Side-chain replacements in a minibinder against a bacterial PadR-family protein

The target was a bacterial transcription regulator PadR N-terminal domain-containing protein.

Target sequence: MKRLRKPSPQAVSLFAALVLSPSEWRHGYDLSRETGLSSGTLYPLLARWKSAGFLDAEWRASAEAGRPPRQVYRLTAEGLAAARAATRARLPTTTFKEVTA

Starting binder sequence: QKLHFTFTDFDKFSEAILQRLRQRQGMSPEEIERILERLLRYLRGRISDRLYRKVEEAFRALMRAVRRYGSDKDIIVLAFIAFFERVKRLLR

Here is the predicted structure of the unmutated complex.
């Protein structure tokens, strides 16, 4: 059901980056680099998705002493389901039909 | 032809793959690997070794997703979108 608006391009980009490495824990800064999302956009999205159950998050110790630990993220089963739904909502609307015109 | 990969040709190539993935039969992991290996062979020598390695990393990540989620066409399509977008950014 699509009574709500379709997922944002930012959300699709983040899902895409995470499904490309589905079993790997990902640092936020790697996700920022891969998606092109600024930290001001990316980290609120990660926090929201963790809260929604789409992501697991763990703290990892920094290799460099004196630096704070950083979180790493991985999709949950619910996150994969959300990624699937986002793909269906985004692709039929914007990519295949509209681009060929 | 593969010798004429421009951004327009790359978009057509990616569109054809995405369309095929959504067909009822889809594409087998072996078929996916063969097609993408042709893309890698085409790019070899046409881009720097540094860029080639980054494209190869993206290819290997895609193949891990394909092998893990091969029956889930929506996830595979999303993984291909990520792969094609990453390659496009690298080649820009």
């Amino acid at each position: 059901m699509k009574r709500l608006r379709k997922p944002s391009p930012q959300a699709v980009s983040l899902f895409a980056a995470l499904v490309l490495s589905p079993s790997e824990w990902r640092h936020g800064y790697d996700l920022s680099r891969e998606t092109g999302l600024s930290s001001g956009t990316l980290y609120p999205l990660l926090a929201r998705w963790k809260s929604a159950g789409f992501l697991d998050a763990e703290w990892r110790a920094s290799a460099e002493a004196g630096r704070p630990p950083r979180q790493v993220y991985r999709l949950t089963a619910e996150g994969l389901a959300a990624a699937r739904a986002a793909t269906r909502a985004r692709l039929p609307t914007t990519t295949f039909k509209e681009v060929t015109a | 032809q593969k010798l004429h990969f421009t951004f327009t040709d790359f978009d057509k190539f990616s569109e054809a793959i995405l369309q095929r993935l959504r067909q009822r039969q889809g594409m087998s992991p072996e078929e996916i690997e063969r097609i993408l290996e042709r893309l890698l062979r085409y790019l070899r020598g046409r881009i720097s070794d540094r860029l080639y390695r980054k494209v190869e990393e993206a290819f290997r990540a895609l193949m891990r997703a394909v092998r893990r989620y091969g029956s889930d066409k929506d996830i595979i399509v999303l993984a291909f979108i990520a792969f094609f977008e990453r390659v496009k950014r690298l080649l820009r």

All structures were predicted, and every binding outcome was computed from those models rather than measured.

Step 1. The starting binder, as the first working design, received Ala61Thr, Leu62Met and Arg89Val. Ala61 and Leu62 in helix 3 had rested against target Leu20, and Arg89 in helix 4 had hydrogen-bonded to the backbone of target Glu34. The variant was predicted to be a severely compromised binder and was discarded. It could not be placed reliably on the target. Disturbed packing around Leu20 may have contributed, but the three effects could not be separated.

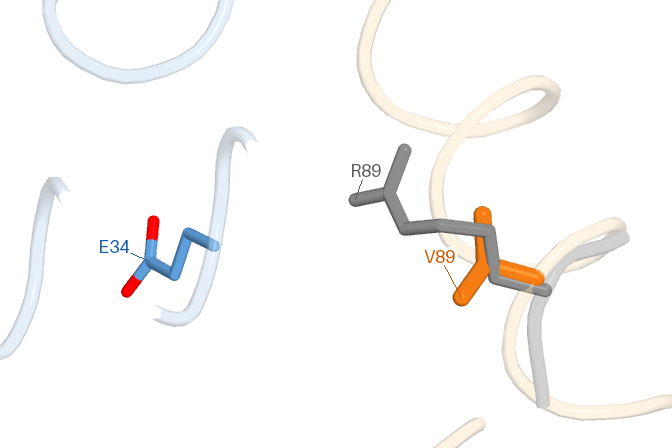
Arg89Val near target Glu34, with the variant laid onto the earlier pose, the old side chain in gray, the new one in orange and target residues in blue. Dashes in these pictures mark polar contacts in a single prediction; a bond that most other predictions lack is treated as absent in the text.

Step 2. Glu15Leu changed a helix 1 residue that lay against target Phe96. The resulting binder was predicted to grip the target about as firmly as the working design, which was retained. Leu15 made no lasting contact, although leucine often pairs well with aromatic rings. The original contact therefore seemed to contribute little.

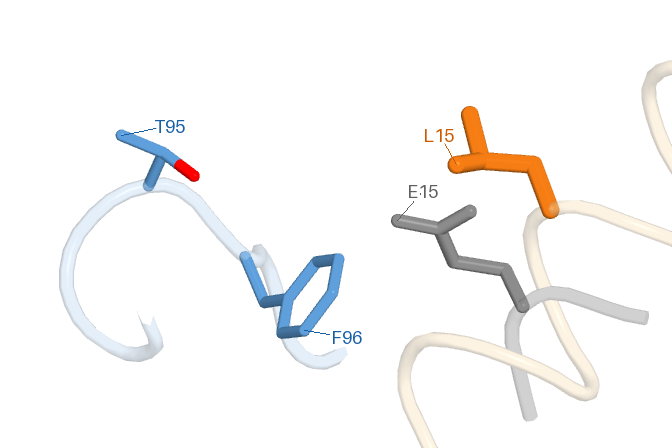
Glu15Leu with target Thr95 and Phe96.

Step 3. Arg22Gln, Ala65Thr and Asp74Glu were combined. Binder Arg22 in helix 1 had grazed target Thr87, Arg88, Leu91 and Phe96, and Ala65 in helix 3 had grazed target Val19. Asp74 in helix 4 had contacted target Arg84 and formed a salt bridge with target Arg88. The combination likely tied with the working design on predicted binding and was not kept.

The pose shifted, and binder Leu18 left target Phe96. Gln22 brushed target Leu91 and Thr93, while Thr65 hydrogen-bonded to the backbone of target Val19 and Leu20. Glu74 preserved the salt bridge and added a hydrogen bond from its backbone to target Thr87. Either acid thus appeared able to serve at position 74.

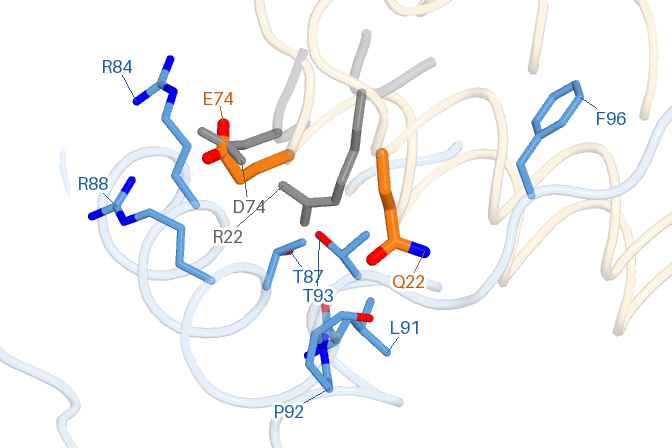
Asp74Glu and Arg22Gln with target Arg84, Thr87, Arg88, Leu91 and Phe96.

Step 4. The replacements were Leu62Ala, Ile75Thr and Arg86Phe. Leu62 had contacted target Leu20. In helix 4, Ile75 had sat against target Val19, Leu80 and Arg84, and Arg86 had formed a salt bridge with target Glu34. With these changes, the complex was predicted to be weaker, and the working design stood. The variant's position on the target was uncertain. Two hydrophobic side chains had shrunk and a charge partner had gone, any of which could explain the loss.

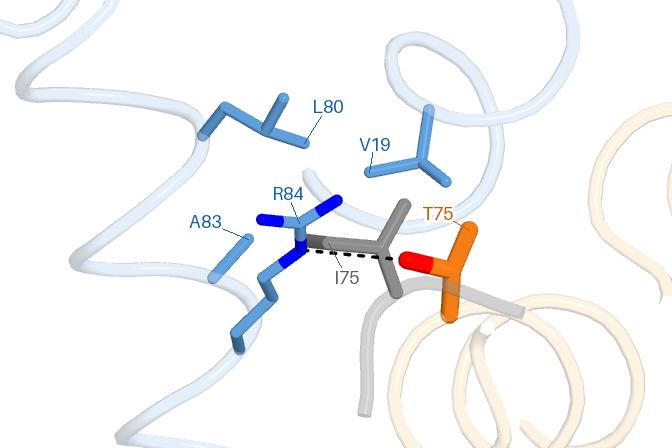
Ile75Thr with target Val19, Leu80, Ala83 and Arg84.

Step 5. Arg64Gln, Tyr69Val and Asp72Glu altered helix 3 and the loop after it. Arg64 had only skimmed target Glu24, Tyr69 had lain against target Pro22 and Leu80, and Asp72 had formed a salt bridge with target Arg84. The variant was expected to bind far less tightly and was dropped. No dependable binding mode emerged. Valine may have been too short to span the surface covered by tyrosine, or the longer acid may have misaligned the salt bridge.

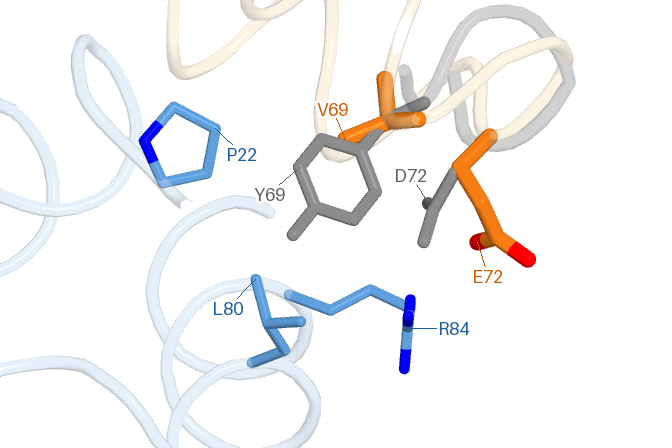
Tyr69Val and Asp72Glu near target Pro22, Leu80 and Arg84, with the variant laid onto the earlier pose.

Step 6. Asp74Gln was tested alone, at the residue that contacted target Arg84 and paired with target Arg88. In the prediction, this variant behaved as a compromised binder, and it was not adopted. Its placement was unreliable. Glutamine is about the size of the glutamate tolerated in step 3 but is neutral, which suggested that the negative charge was what mattered beside these two arginines.

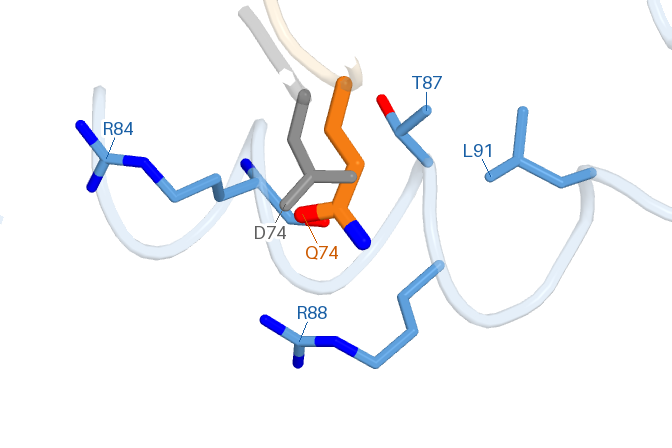
Asp74Gln with target Arg84, Thr87, Arg88 and Leu91.

Step 7. Leu18His, Asp72Glu and Ile81Leu were introduced together. Leu18 in helix 1 had contacted target Phe96, Asp72 had paired with target Arg84, and Ile81 in helix 4 had made no consistent contact. They yielded a binder predicted to grip much less firmly than the working design, which remained in place. The model gave no trustworthy arrangement of the two chains. Asp72Glu was shared with step 5, casting suspicion on the longer acid, although it was never tested alone.

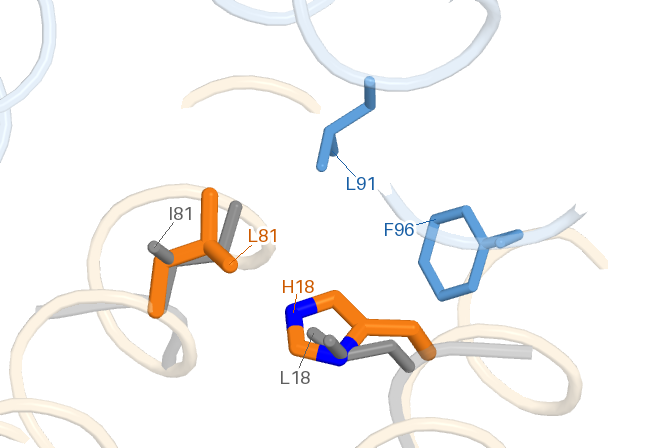
Leu18His and Ile81Leu near target Leu91 and Phe96, with the variant laid onto the earlier pose.

Step 8. Glu85Gln exchanged an acid for an amide at a helix 4 position with no persistent target contact. Against the working design, it likely won on predicted binding, and it became the new working design. Gln85 hydrogen-bonded to target Ser13 and touched target Thr100. In helix 1, binder Ser14 gained contact with target Phe96, while binder Glu15 and Arg22 hydrogen-bonded to the backbone of target Phe96 and Leu91, respectively. The amide can donate hydrogen bonds, unlike a carboxylate, and it may also have relieved repulsion from nearby target Glu34.

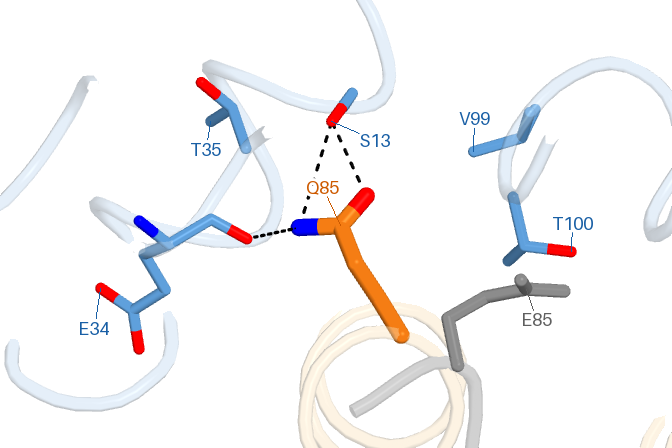
Glu85Gln with target Ser13, Glu34, Thr35, Val99 and Thr100.

Step 9. Ile81Ser changed a residue that, in the working design, now lay against target Ala16 and Leu91. When it was introduced, the modelled complex was much weaker, and Ile81 was retained. The variant could not be positioned with confidence. The small, polar serine probably gave up hydrophobic contact without anything in this sequence compensating for it.

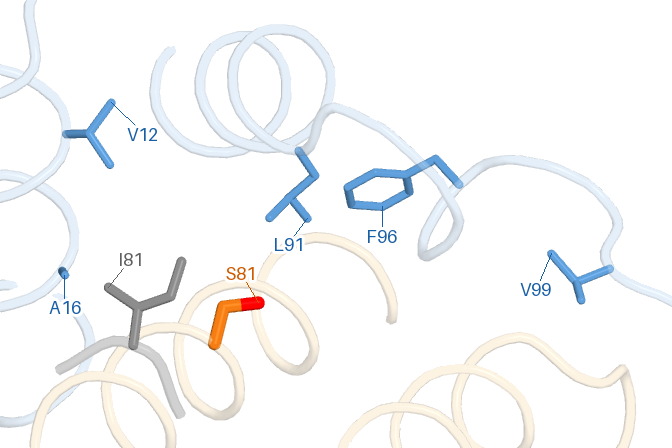
Ile81Ser with target Val12, Ala16, Leu91, Phe96 and Val99.

Step 10. Leu62Met was paired with Arg92Ser. In the working design, Leu62 only grazed target Leu20, and Arg92 at the binder's C-terminus had no regular partner on the target. The variant was expected to bind less tightly and was set aside. Met62 likewise grazed Leu20, and Ser92 stayed free. Farther away, binder Glu15, Leu18 and Arg22 lost their interactions with target Phe96 and Leu91. The contacts at the replaced positions did not explain the decline.

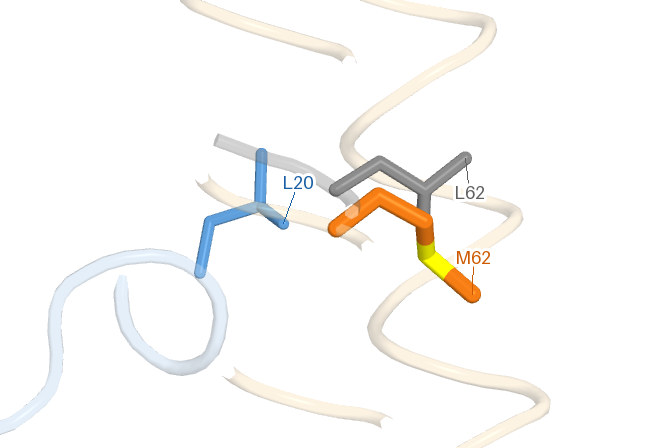
Leu62Met with target Leu20.

Step 11. Ile81Ser was tried again, together with Ala82Gly. Ile81 had contacted target Ala16 and Leu91, and the adjacent Ala82 had rested on target Ala16 and Leu20. The variant was predicted to be a greatly improved binder and became the working design.

Ser81 only brushed target Ala16, and Gly82 lightly touched target Ala16, Ala17 and Leu20. Binder Gln85 gained a hydrogen bond to the backbone of target Ser13, binder Arg86 reached target Leu20, and binder Arg22 reached target Pro92. Binder Glu15 and Leu18 lost their hold on target Phe96.

Comparison with step 9 showed that Gly82 reversed the predicted effect of Ser81. Removing the methyl group may have let helix 4 settle closer to the target helix, making the bulk at position 81 unnecessary. Whether glycine would have helped beside Ile81 was not tested.

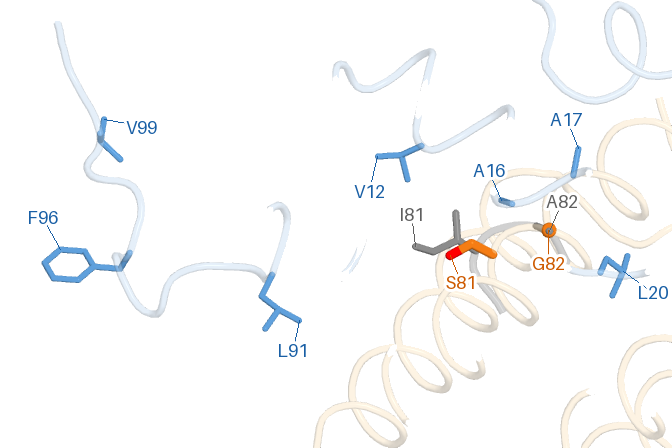
Ile81Ser and Ala82Gly with target Val12, Ala16, Ala17, Leu20 and Leu91.

Step 12. Asp74Gln, Ile75Ala and Gly82Ser all fell in helix 4. Asp74 had contacted target Arg84 and Thr87 and paired with target Arg88. Ile75 had lain against target Leu80 and Arg84, and Gly82 had skimmed target Ala16, Ala17 and Leu20. The resulting binder was predicted to grip far less firmly and was discarded. Its binding mode was unresolved. Asp74Gln had already been unfavorable alone, and reduced hydrophobic contact at position 75 or crowding at position 82 may have added to the loss.

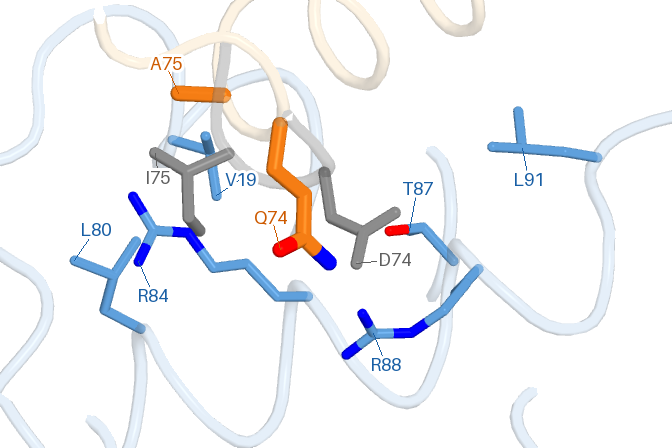
Asp74Gln and Ile75Ala with target Val19, Leu80, Arg84, Thr87 and Arg88.

Step 13. Ile32Val in helix 2 was combined with Ala65Thr and Arg68Glu in helix 3. Ala65 had lightly touched target Leu20, while the other two residues had no stable target contact. The combination likely beat the working design on predicted binding, and all three replacements were carried forward.

Thr65 hydrogen-bonded to the backbone of target Leu20 and lay against target Pro22, while Val32 and Glu68 remained unengaged. Binder Arg22 gained contact with target Leu91, and binder Ala61 left target Leu20. Threonine, with both a hydroxyl and a methyl group, was a plausible source of the gain. However, it was not isolated, and it had brought no net benefit in the combination at step 3.

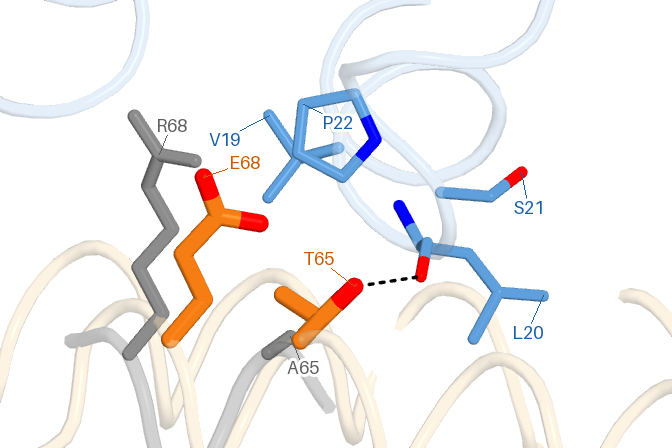
Ala65Thr and Arg68Glu with target Val19, Leu20, Ser21 and Pro22.

Step 14. The replacements were Arg22Gln, Gln23Ser and Arg89Ala. Binder Arg22 had contacted target Leu91, Gln23 in the following loop had grazed target Thr95, and Arg89 had lain against target Glu34. With all three introduced, the predicted complex was essentially no different in strength, so the working design stayed. Gln22 and Ser23 made no lasting contacts, Ala89 brushed target Arg33 and Glu34, and the backbone of binder Asp74 gained a hydrogen bond to target Thr87. The three original side chains appeared to be peripheral.

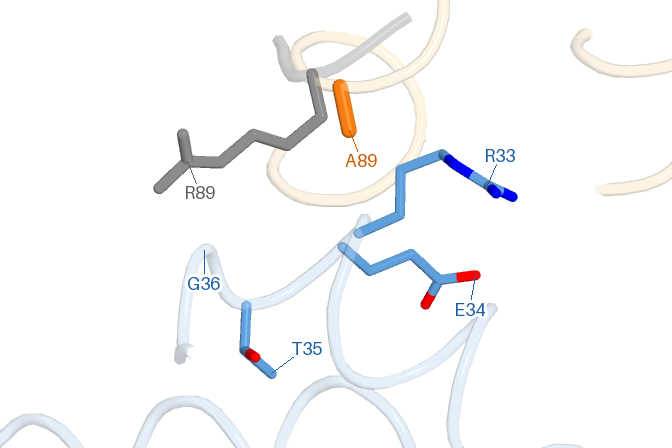
Arg89Ala with target Arg33, Glu34, Thr35 and Gly36.

Step 15. Arg22Gln was examined alone, at the binder residue lying against target Leu91. The variant was expected to bind about as tightly as the working design and was not kept. Gln22 had no consistent target contact. In agreement with steps 3 and 14, neither the reach nor the charge of this arginine seemed necessary.

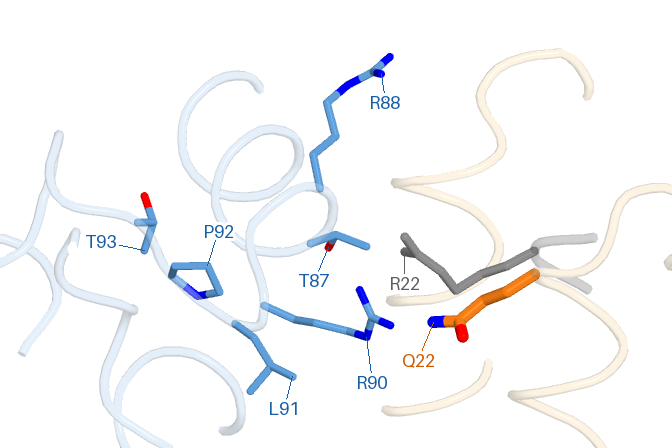
Arg22Gln with target Thr87, Arg88, Leu91, Pro92 and Thr93.

Step 16. Leu62Glu placed an acid at the helix 3 position resting against target Leu20. The variant was predicted to be a severely compromised binder, and Leu62 was retained. No reliable complex was obtained. Burying a carboxylate against a leucine is costly, and the replacement may also have disturbed the binder's own helix packing. The variants carrying methionine or alanine here had also fared worse, albeit with other changes, which suggested that shape mattered as well as hydrophobicity.

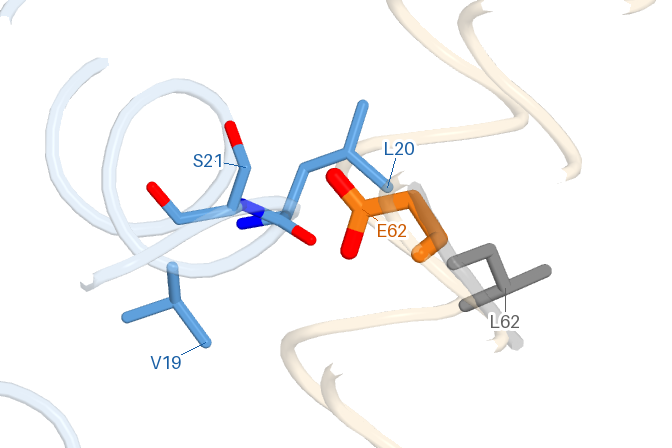
Leu62Glu near target Val19, Leu20 and Ser21, with the variant laid onto the earlier pose.

The best design overall came from step 13 and carried Ile32Val, Ala65Thr, Arg68Glu, Ile81Ser, Ala82Gly and Glu85Gln. Its interface was modelled with confidence, and it was predicted to bind far better than the starting binder.

Final binder sequence: QKLHFTFTDFDKFSEAILQRLRQRQGMSPEEVERILERLLRYLRGRISDRLYRKVEEAFRALMRTVREYGSDKDIIVLAFSGFFQRVKRLLR

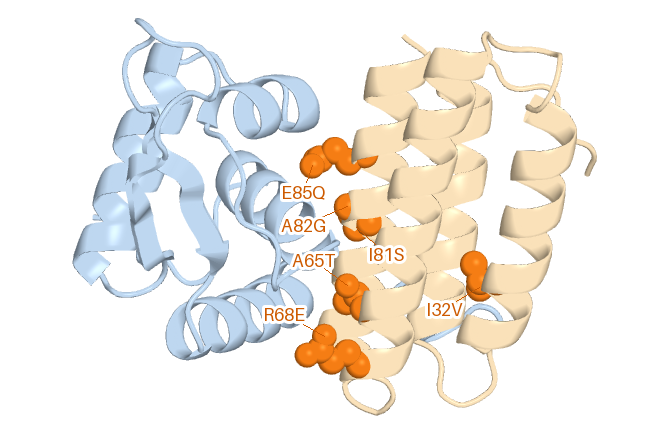
The whole final complex, with the target in pale blue, the binder in pale orange and side chains that differ from the start as orange spheres.

For this target, the predictions favored a hydrophobic center supplied by binder helices 3 and 4. Leu62 covered target Leu20, Tyr69 covered target Pro22 and Leu80, and Ile75 met target Leu80 and Arg84. Binder Leu78 and Ala79, neither of which was varied, both met target Val19, with Leu78 also reaching target Phe15, Ala16 and Ala83. Small residues at binder positions 81 and 82, facing target Ala16, were favored as the Ser81 and Gly82 pair.

Around this center, the predictions favored complementary polar groups. Binder Asp72 and an acid at position 74 paired with target Arg84 and Arg88. Binder Arg86 paired with target Glu34, despite lying close to the like charge of target Arg26. A neutral amide at binder position 85 bonded to target Ser13, and binder Thr65 bonded to the backbone of target Leu20. Binder positions 15, 22, 23 and 89 appeared to tolerate some change, and contacts with target Phe96 seemed dispensable.

The clearest changes to avoid, according to the predictions, were an acid at binder position 62 or 85, loss of the charge at 74, and Ser81 without Gly82. Smaller side chains at 62, 69 or 75, a longer acid at 72, phenylalanine at 86 and serine at 82 were also suspect, but each was tested only in combination.